# A nanobody against a BcepMu gp16 family protein

The target was a bacterial phage-associated protein of the BcepMu gp16 family, or possibly one domain of it. The site was mostly helical, with adjoining loops, and the binder was a 122-residue nanobody.

Target sequence: MKSFKEPVTHEEFSRIRAGFIAQGASFSGWCKLHQVTPSNAKAALVGSWNGPKAKELRTKIIAASGIDQLD

Starting nanobody: QVQLQESGGGLVQPGGSLRLSCAASGFTVSSYPLSWVRQAPGEGREWVSDIVLRDGTTYYADSVKGRFTIARDNVKNTLYLLMDSLKSDDTAVYYCARLGPPNSYSDSDIYWGQGTQVTVSS

Predicted complex (target, then binder):
């Protein structure tokens, strides 16, 4: 079972977006592919939405962005 | 030049297995995160599975966990979806997808294949 990561700061969110861009992609494109809105996805990342599904979504976004170490 | 071409769909009985293939051209499958998405008749698209770039970690929709496996073959430049224990609810057109650069207007920020039909019926 993969552990959930803690909510990210604004600076960490910026690095997540940059991680997608480095892969020739975008945060908004990822959201479209996964049928989630960018604002719900951001809410899951920063922790304003923090239930079990939000934690699963956070983990997937961070992994897809290529940012391994958000401490 | 980015192209994705799915194959391996077909008619299968419940409990059966299939392996879908997605042949990639214009990019290397090892250099981008890749996904499977499906669309059942009369429904919207449903995300199925991801394989991420860095460590090759895989994610699955709850509806397919434990039954489907996503994998890459870097030698053949091909993405696979191995489907076991198929159910009638798995009937859909299956697409592989790669994310592309951001676009303010259109759905051109995702590269799709043409899809391959999977039909699970008795």

The site centred on two stretches of the target, Phe20 to Gln35 and Lys53 to Gln69. Numbering is sequential along each chain and follows no antibody scheme. All structures and outcomes were computed, not measured by experiment. Each round mutated the parent sequence, meaning the best nanobody so far.

## 1. Pro33, Pro101 and Ile110

Our model estimated that Pro33 to Ala, Pro101 to Ser and Ile110 to Val together greatly diminished binding. In the parent, CDR1's Pro33 lay against target Gln23. In CDR3, Pro101 grazed target Gly24, and Ile110 rested on target Lys32 and Leu33. The variant could not be placed reliably and was dropped.

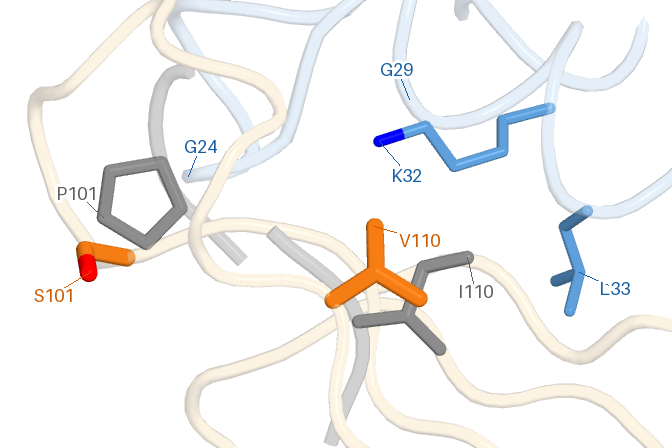
Ile110 to Val and Pro101 to Ser near target Gly24, Lys32 and Leu33, with old side chains gray, new ones orange and target residues blue. Throughout, dashed lines are the polar contacts of just the one model drawn; only those that persist from model to model count as bonds in the text.

## 2. Tyr59

Scoring Tyr59 to Phe predicted much better binding. This CDR2 ring kept its contacts with target Lys60 and Ala63 and added Thr59. Removing the hydroxyl probably let it settle better against the nonpolar parts of that helix. The variant became the parent sequence.

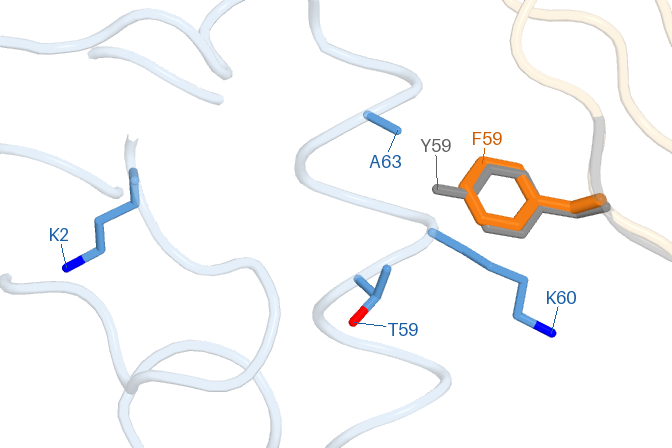
Tyr59 to Phe beside target Thr59, Lys60 and Ala63.

## 3. Ser35, Arg54 and Ser106

In summary, Ser35 to Gly, Arg54 to Gln and Ser106 to Met were a large predicted setback. Ser35 had touched target Leu33, Arg54 had formed a salt bridge with target Asp68, and Ser106 had made a backbone hydrogen bond to target Lys32. Glutamine cannot keep a salt bridge, but without a dependable structure the cause stayed open.

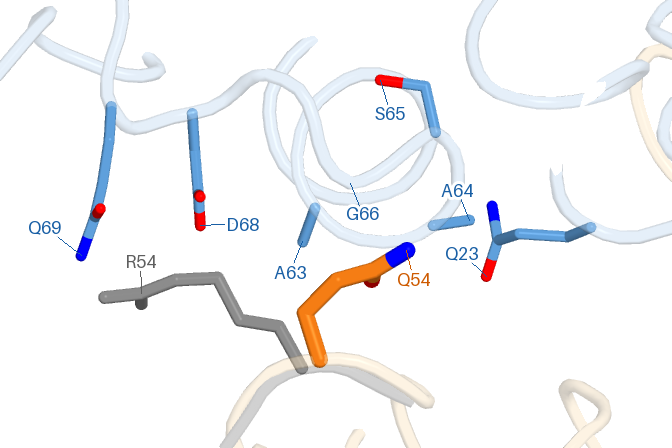
Arg54 to Gln, overlaid on the parent's pose, near target Asp68 and Gln69.

## 4. Val52, Leu53, Phe59 and Leu99

There was reason to expect much weaker binding from Val52 to Thr, Leu53 to Trp, Phe59 to Tyr and Leu99 to Pro. CDR3's Leu99 had nestled among target Ala25, Gly29, Trp30 and Leu33, a surface proline might fill poorly. However, the set also undid round 2 and put a hydroxyl beside target Ala63 and Ala64. No convincing complex emerged.

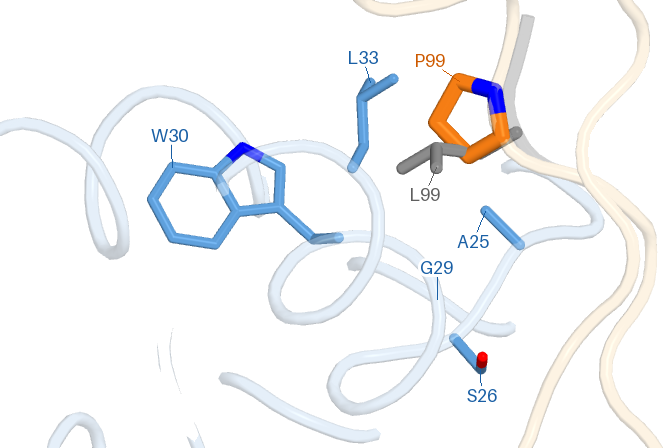
Leu99 to Pro among target Ala25, Gly29, Trp30 and Leu33.

## 5. Tyr32, Ser35 and Pro102

The variant with Tyr32 to His, Ser35 to Trp and Pro102 to Thr was scored, and the computed verdict was strongly detrimental. The original residues had met target Gln23, Leu33 and Ser26, respectively. Tryptophan may have overfilled the serine's space, although the variant's placement was too uncertain to show this.

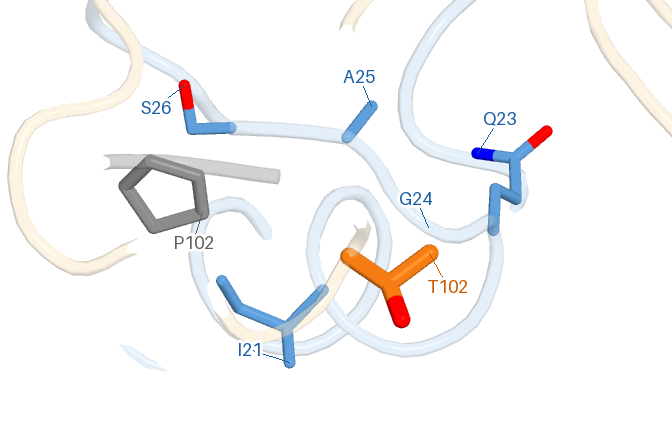
Pro102 to Thr, overlaid on the parent's pose, near target Gly24, Ala25 and Ser26.

## 6. Val29, Pro33 and Val52

The predicted effect on affinity of Val29 to Ile, Pro33 to Asn and Val52 to Ile was beneficial. Where Pro33 had only brushed target Gln23, Asn33 hydrogen-bonded to it and to the backbone of target Ala64. Ile52 covered target Ala63 and Ala64 as valine had, position 29 still made no steady contact, and binder Trp112 lost its contact with target Leu33.

Asparagine's amide, linking both stretches of the site, was the likeliest contributor, but it was not tested alone. All three mutations were carried forward.

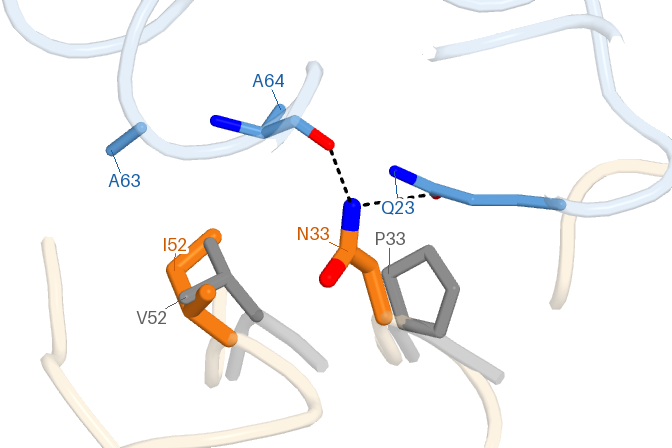
Val52 to Ile and Pro33 to Asn beside target Gln23, Ala63 and Ala64.

## 7. Ile52

Our model estimated that Ile52 to Glu sharply diminished binding. Isoleucine had covered target Ala63 and Ala64, whose methyl groups offer a carboxylate nothing in exchange for lost water. The cost of burying a charge probably explained why no reliable complex was found.

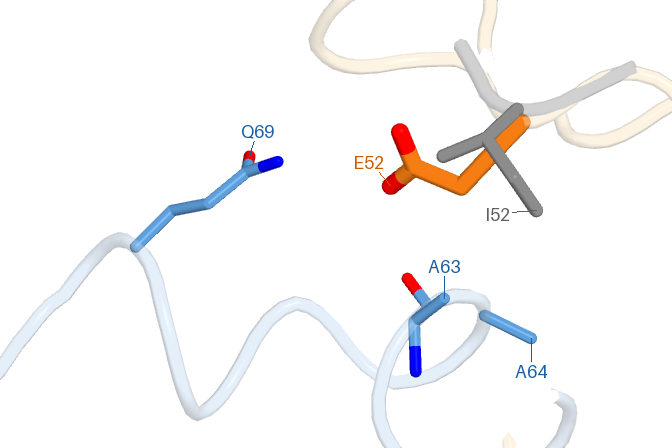
Ile52 to Glu, overlaid on the parent's pose, facing target Ala63 and Ala64.

## 8. Asn33, Ile52, Phe59 and Leu99

Scoring Asn33 to Arg, Ile52 to Leu, Phe59 to Tyr and Leu99 to Asp predicted far poorer binding. Arginine replaced the compact link between target Gln23 and Ala64, while aspartate brought charge to the nonpolar patch around target Trp30. Either could have hurt, as could the restored tyrosine, and the binding geometry was unresolved.

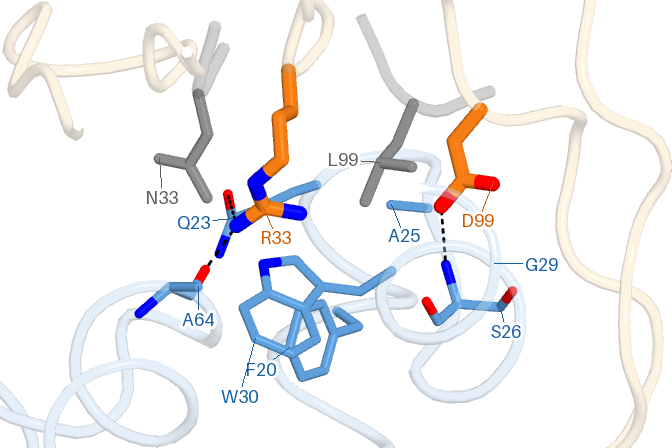
Leu99 to Asp and Asn33 to Arg near target Phe20, Gln23, Trp30 and Ala64.

## 9. Asn33, Gly100, Asp107 and Ile110

Asn33 to Tyr, Gly100 to Val, Asp107 to Tyr and Ile110 to Tyr amounted to a major predicted setback. Tyr33 contacted target Gln23, Trp30 and Ala64, hydrogen-bonding with the first two, and Tyr110 added a bond to the backbone of target Leu33. Val100 and Tyr107 made little or no contact.

Meanwhile, the binder's framework Trp47 lost its hydrogen bonds to target His34 and Gln35. The bulkier residues may have gained contacts at the expense of better ones.

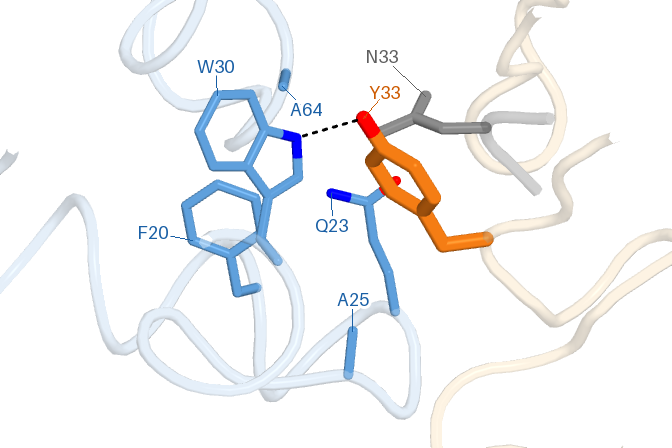
Asn33 to Tyr among target Gln23, Trp30 and Ala64.

## 10. Ser35, Leu99, Asp107 and Ser108

There was reason to expect that Ser35 to Asp, Leu99 to Ile, Asp107 to Thr and Ser108 to Met made binding much weaker. Positions 107 and 108 had hardly engaged the target. Suspicion therefore fell on the new charge beside target Leu33 or the altered branching beside target Trp30, though no trustworthy structure supported either.

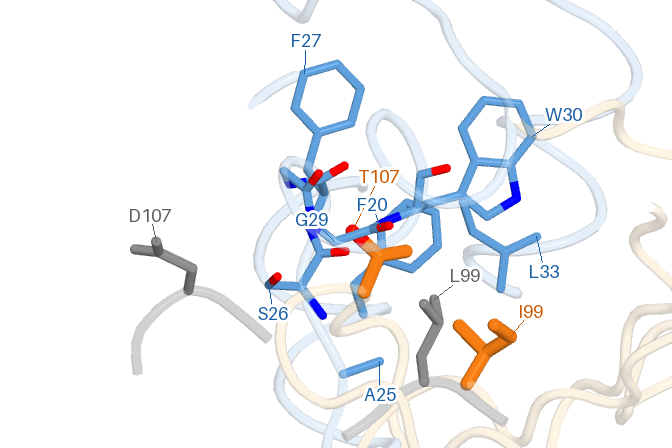
Leu99 to Ile and Asp107 to Thr, overlaid on the parent's pose, near target Gly29, Trp30 and Leu33.

## 11. Asn33, Asp50, Leu99 and Asp109

Once scored, Asn33 to Gln, Asp50 to Leu, Leu99 to Val and Asp109 to Ser were predicted to be highly detrimental. The set removed the carboxylates that had hydrogen-bonded to target His34 (Asp50) and paired with target Lys32 (Asp109). It also lengthened the amide at 33 and shortened the side chain at 99. The variant found no clear seat on the target.

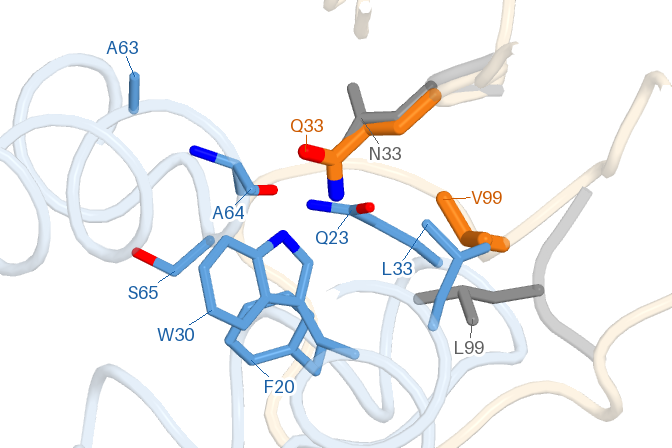
Leu99 to Val and Asn33 to Gln, overlaid on the parent's pose, near target Gln23, Trp30 and Ala64.

## 12. Ser31, Asp55, Pro101 and Asn103

The modelled effect on affinity of Ser31 to Asp, Asp55 to Lys, Pro101 to Gly and Asn103 to Arg was beneficial. Pro101 had only skimmed the target, whereas Gly101 formed a backbone-to-backbone hydrogen bond with target Gln23. Arg103, at a previously unengaged position, bonded to the backbone of target Gly24. Asp31 and Lys55 made no lasting contact.

Elsewhere, Leu99 reached target Phe20 and Asp109 met target Ala25, while binder Ser35, Leu53 and Arg54 lost contacts. Glycine's flexibility may have helped CDR3 fit the target loop, but its share was not isolated. All four mutations entered the parent sequence.

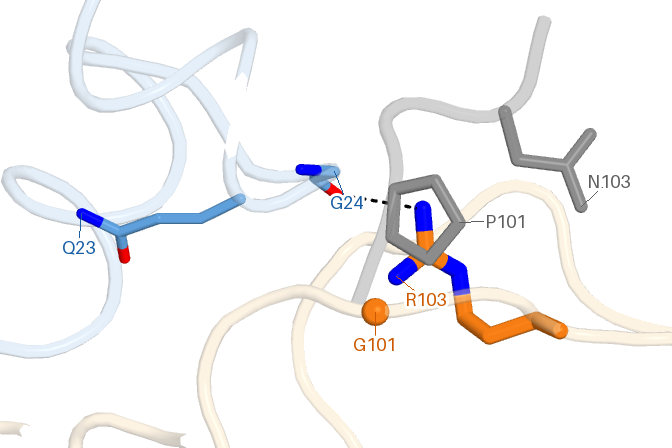
Pro101 to Gly and Asn103 to Arg beside target Gln23 and Gly24, with the old binder overlaid on the new pose.

## 13. Tyr32, Asn33 and Asp109

Our model estimated that Tyr32 to Glu, Asn33 to Asp and Asp109 to Asn greatly diminished binding. Asp33 lacked asparagine's hydrogen bonds, plausibly because a carboxylate cannot donate one. Asp109 had by now been hydrogen-bonding to target Ser26, but neither Asn109 nor Glu32 held a steady contact. The binder shifted, and Gly101 lost its bond to target Gln23.

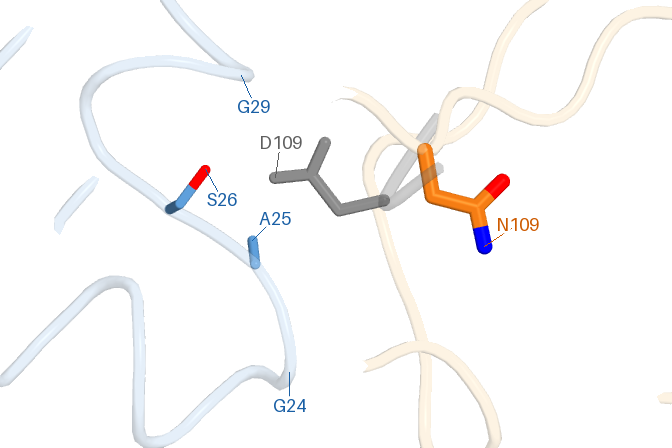
Asp109 to Asn near target Ala25 and Ser26.

## 14. Asp50

Scoring Asp50 to Asn predicted far poorer binding. This CDR2 aspartate had hydrogen-bonded to target His34, and the variant could not be positioned with confidence. Because asparagine is nearly the same size, the carboxylate's charge or its strength as an acceptor probably mattered.

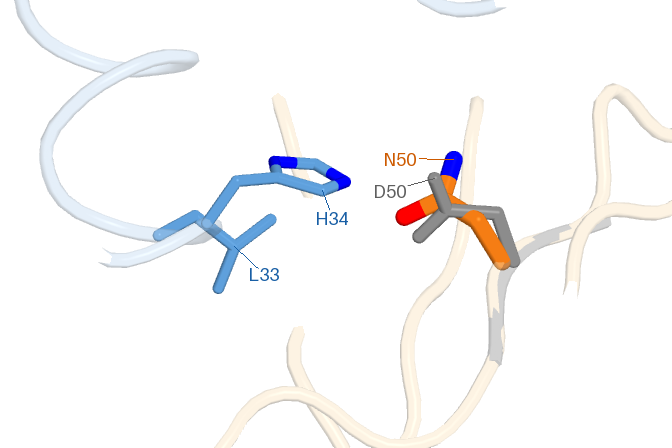
Asp50 to Asn, overlaid on the parent's pose, beside target Leu33 and His34.

## 15. Phe59, Ala97, Gly100 and Gly101

In summary, Phe59 to Gln, Ala97 to Trp, Gly100 to Trp and Gly101 to Tyr were a severe predicted setback. The ring facing target Thr59, Lys60 and Ala63 was removed, and large aromatics replaced small residues near target Leu33 and the Gln23 to Ala25 segment. Crowding was plausible, but no credible complex was available to check.

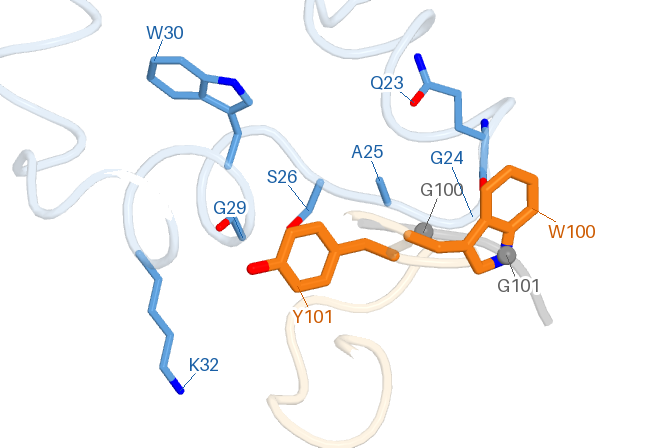
Gly101 to Tyr and Gly100 to Trp, overlaid on the parent's pose, near target Gln23, Gly24 and Ala25.

## 16. Lys55

There was reason to expect that Lys55 to Arg made binding neither appreciably stronger nor weaker. Lysine had no steady partner, while arginine bonded to the backbone of target Asp68 and leaned on target Gln69. These added contacts did not explain the flat result, and Lys55 stayed.

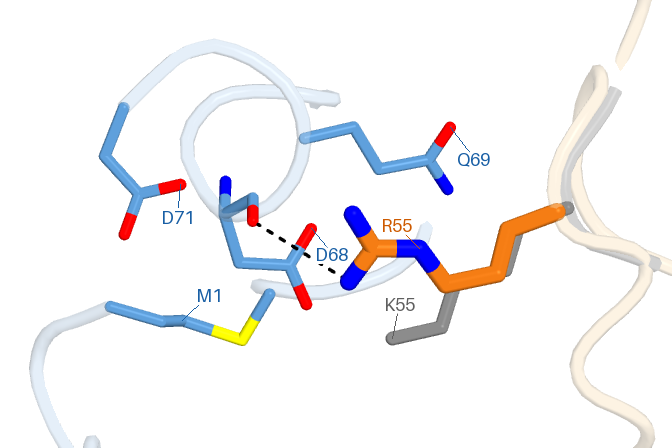
Lys55 to Arg near target Asp68 and Gln69.

## The best design and what the target favored

The round 12 design was the best overall, with a confidently modelled interface and far better predicted binding than the start. It combined the mutations of rounds 2, 6 and 12.

Final nanobody: QVQLQESGGGLVQPGGSLRLSCAASGFTISDYNLSWVRQAPGEGREWVSDIILRKGTTFYADSVKGRFTIARDNVKNTLYLLMDSLKSDDTAVYYCARLGGPRSYSDSDIYWGQGTQVTVSS

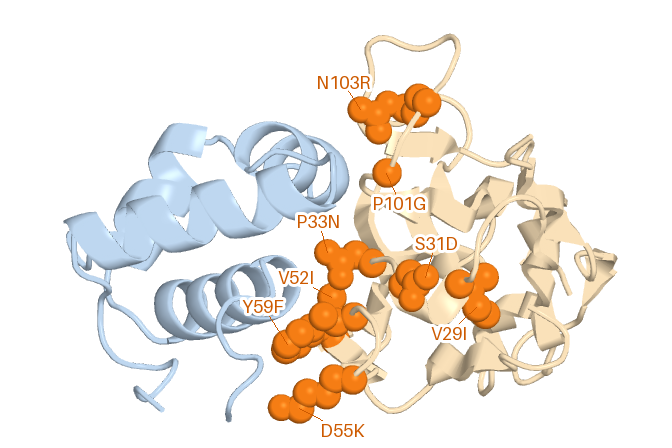
The final complex, with the target pale blue, the binder pale orange and side chains differing from the start shown as orange spheres.

Single mutations gave the clearest lessons. The predictions favored Asp50 facing target His34, Phe59 against the target's Thr59 to Ala63 segment, and a nonpolar residue such as Ile52 over target Ala63 and Ala64.

Combined mutations suggested a preference for Asn33 between target Gln23 and Ala64, Leu99 against target Phe20 and Trp30, and Gly101, Arg103 and Asp109 along target Gln23 to Ser26. The final interface also used Trp47 at target His34, Asp62 paired with target Lys53, and Ile110 and, once again, Trp112 on target Leu33. None of these was tested alone.

The predictions argued against an acid at 52, an amide at 50 and a ring hydroxyl at 59. Less directly, they discouraged replacing Leu99 or putting bulky side chains at 33, 35, 100 and 101.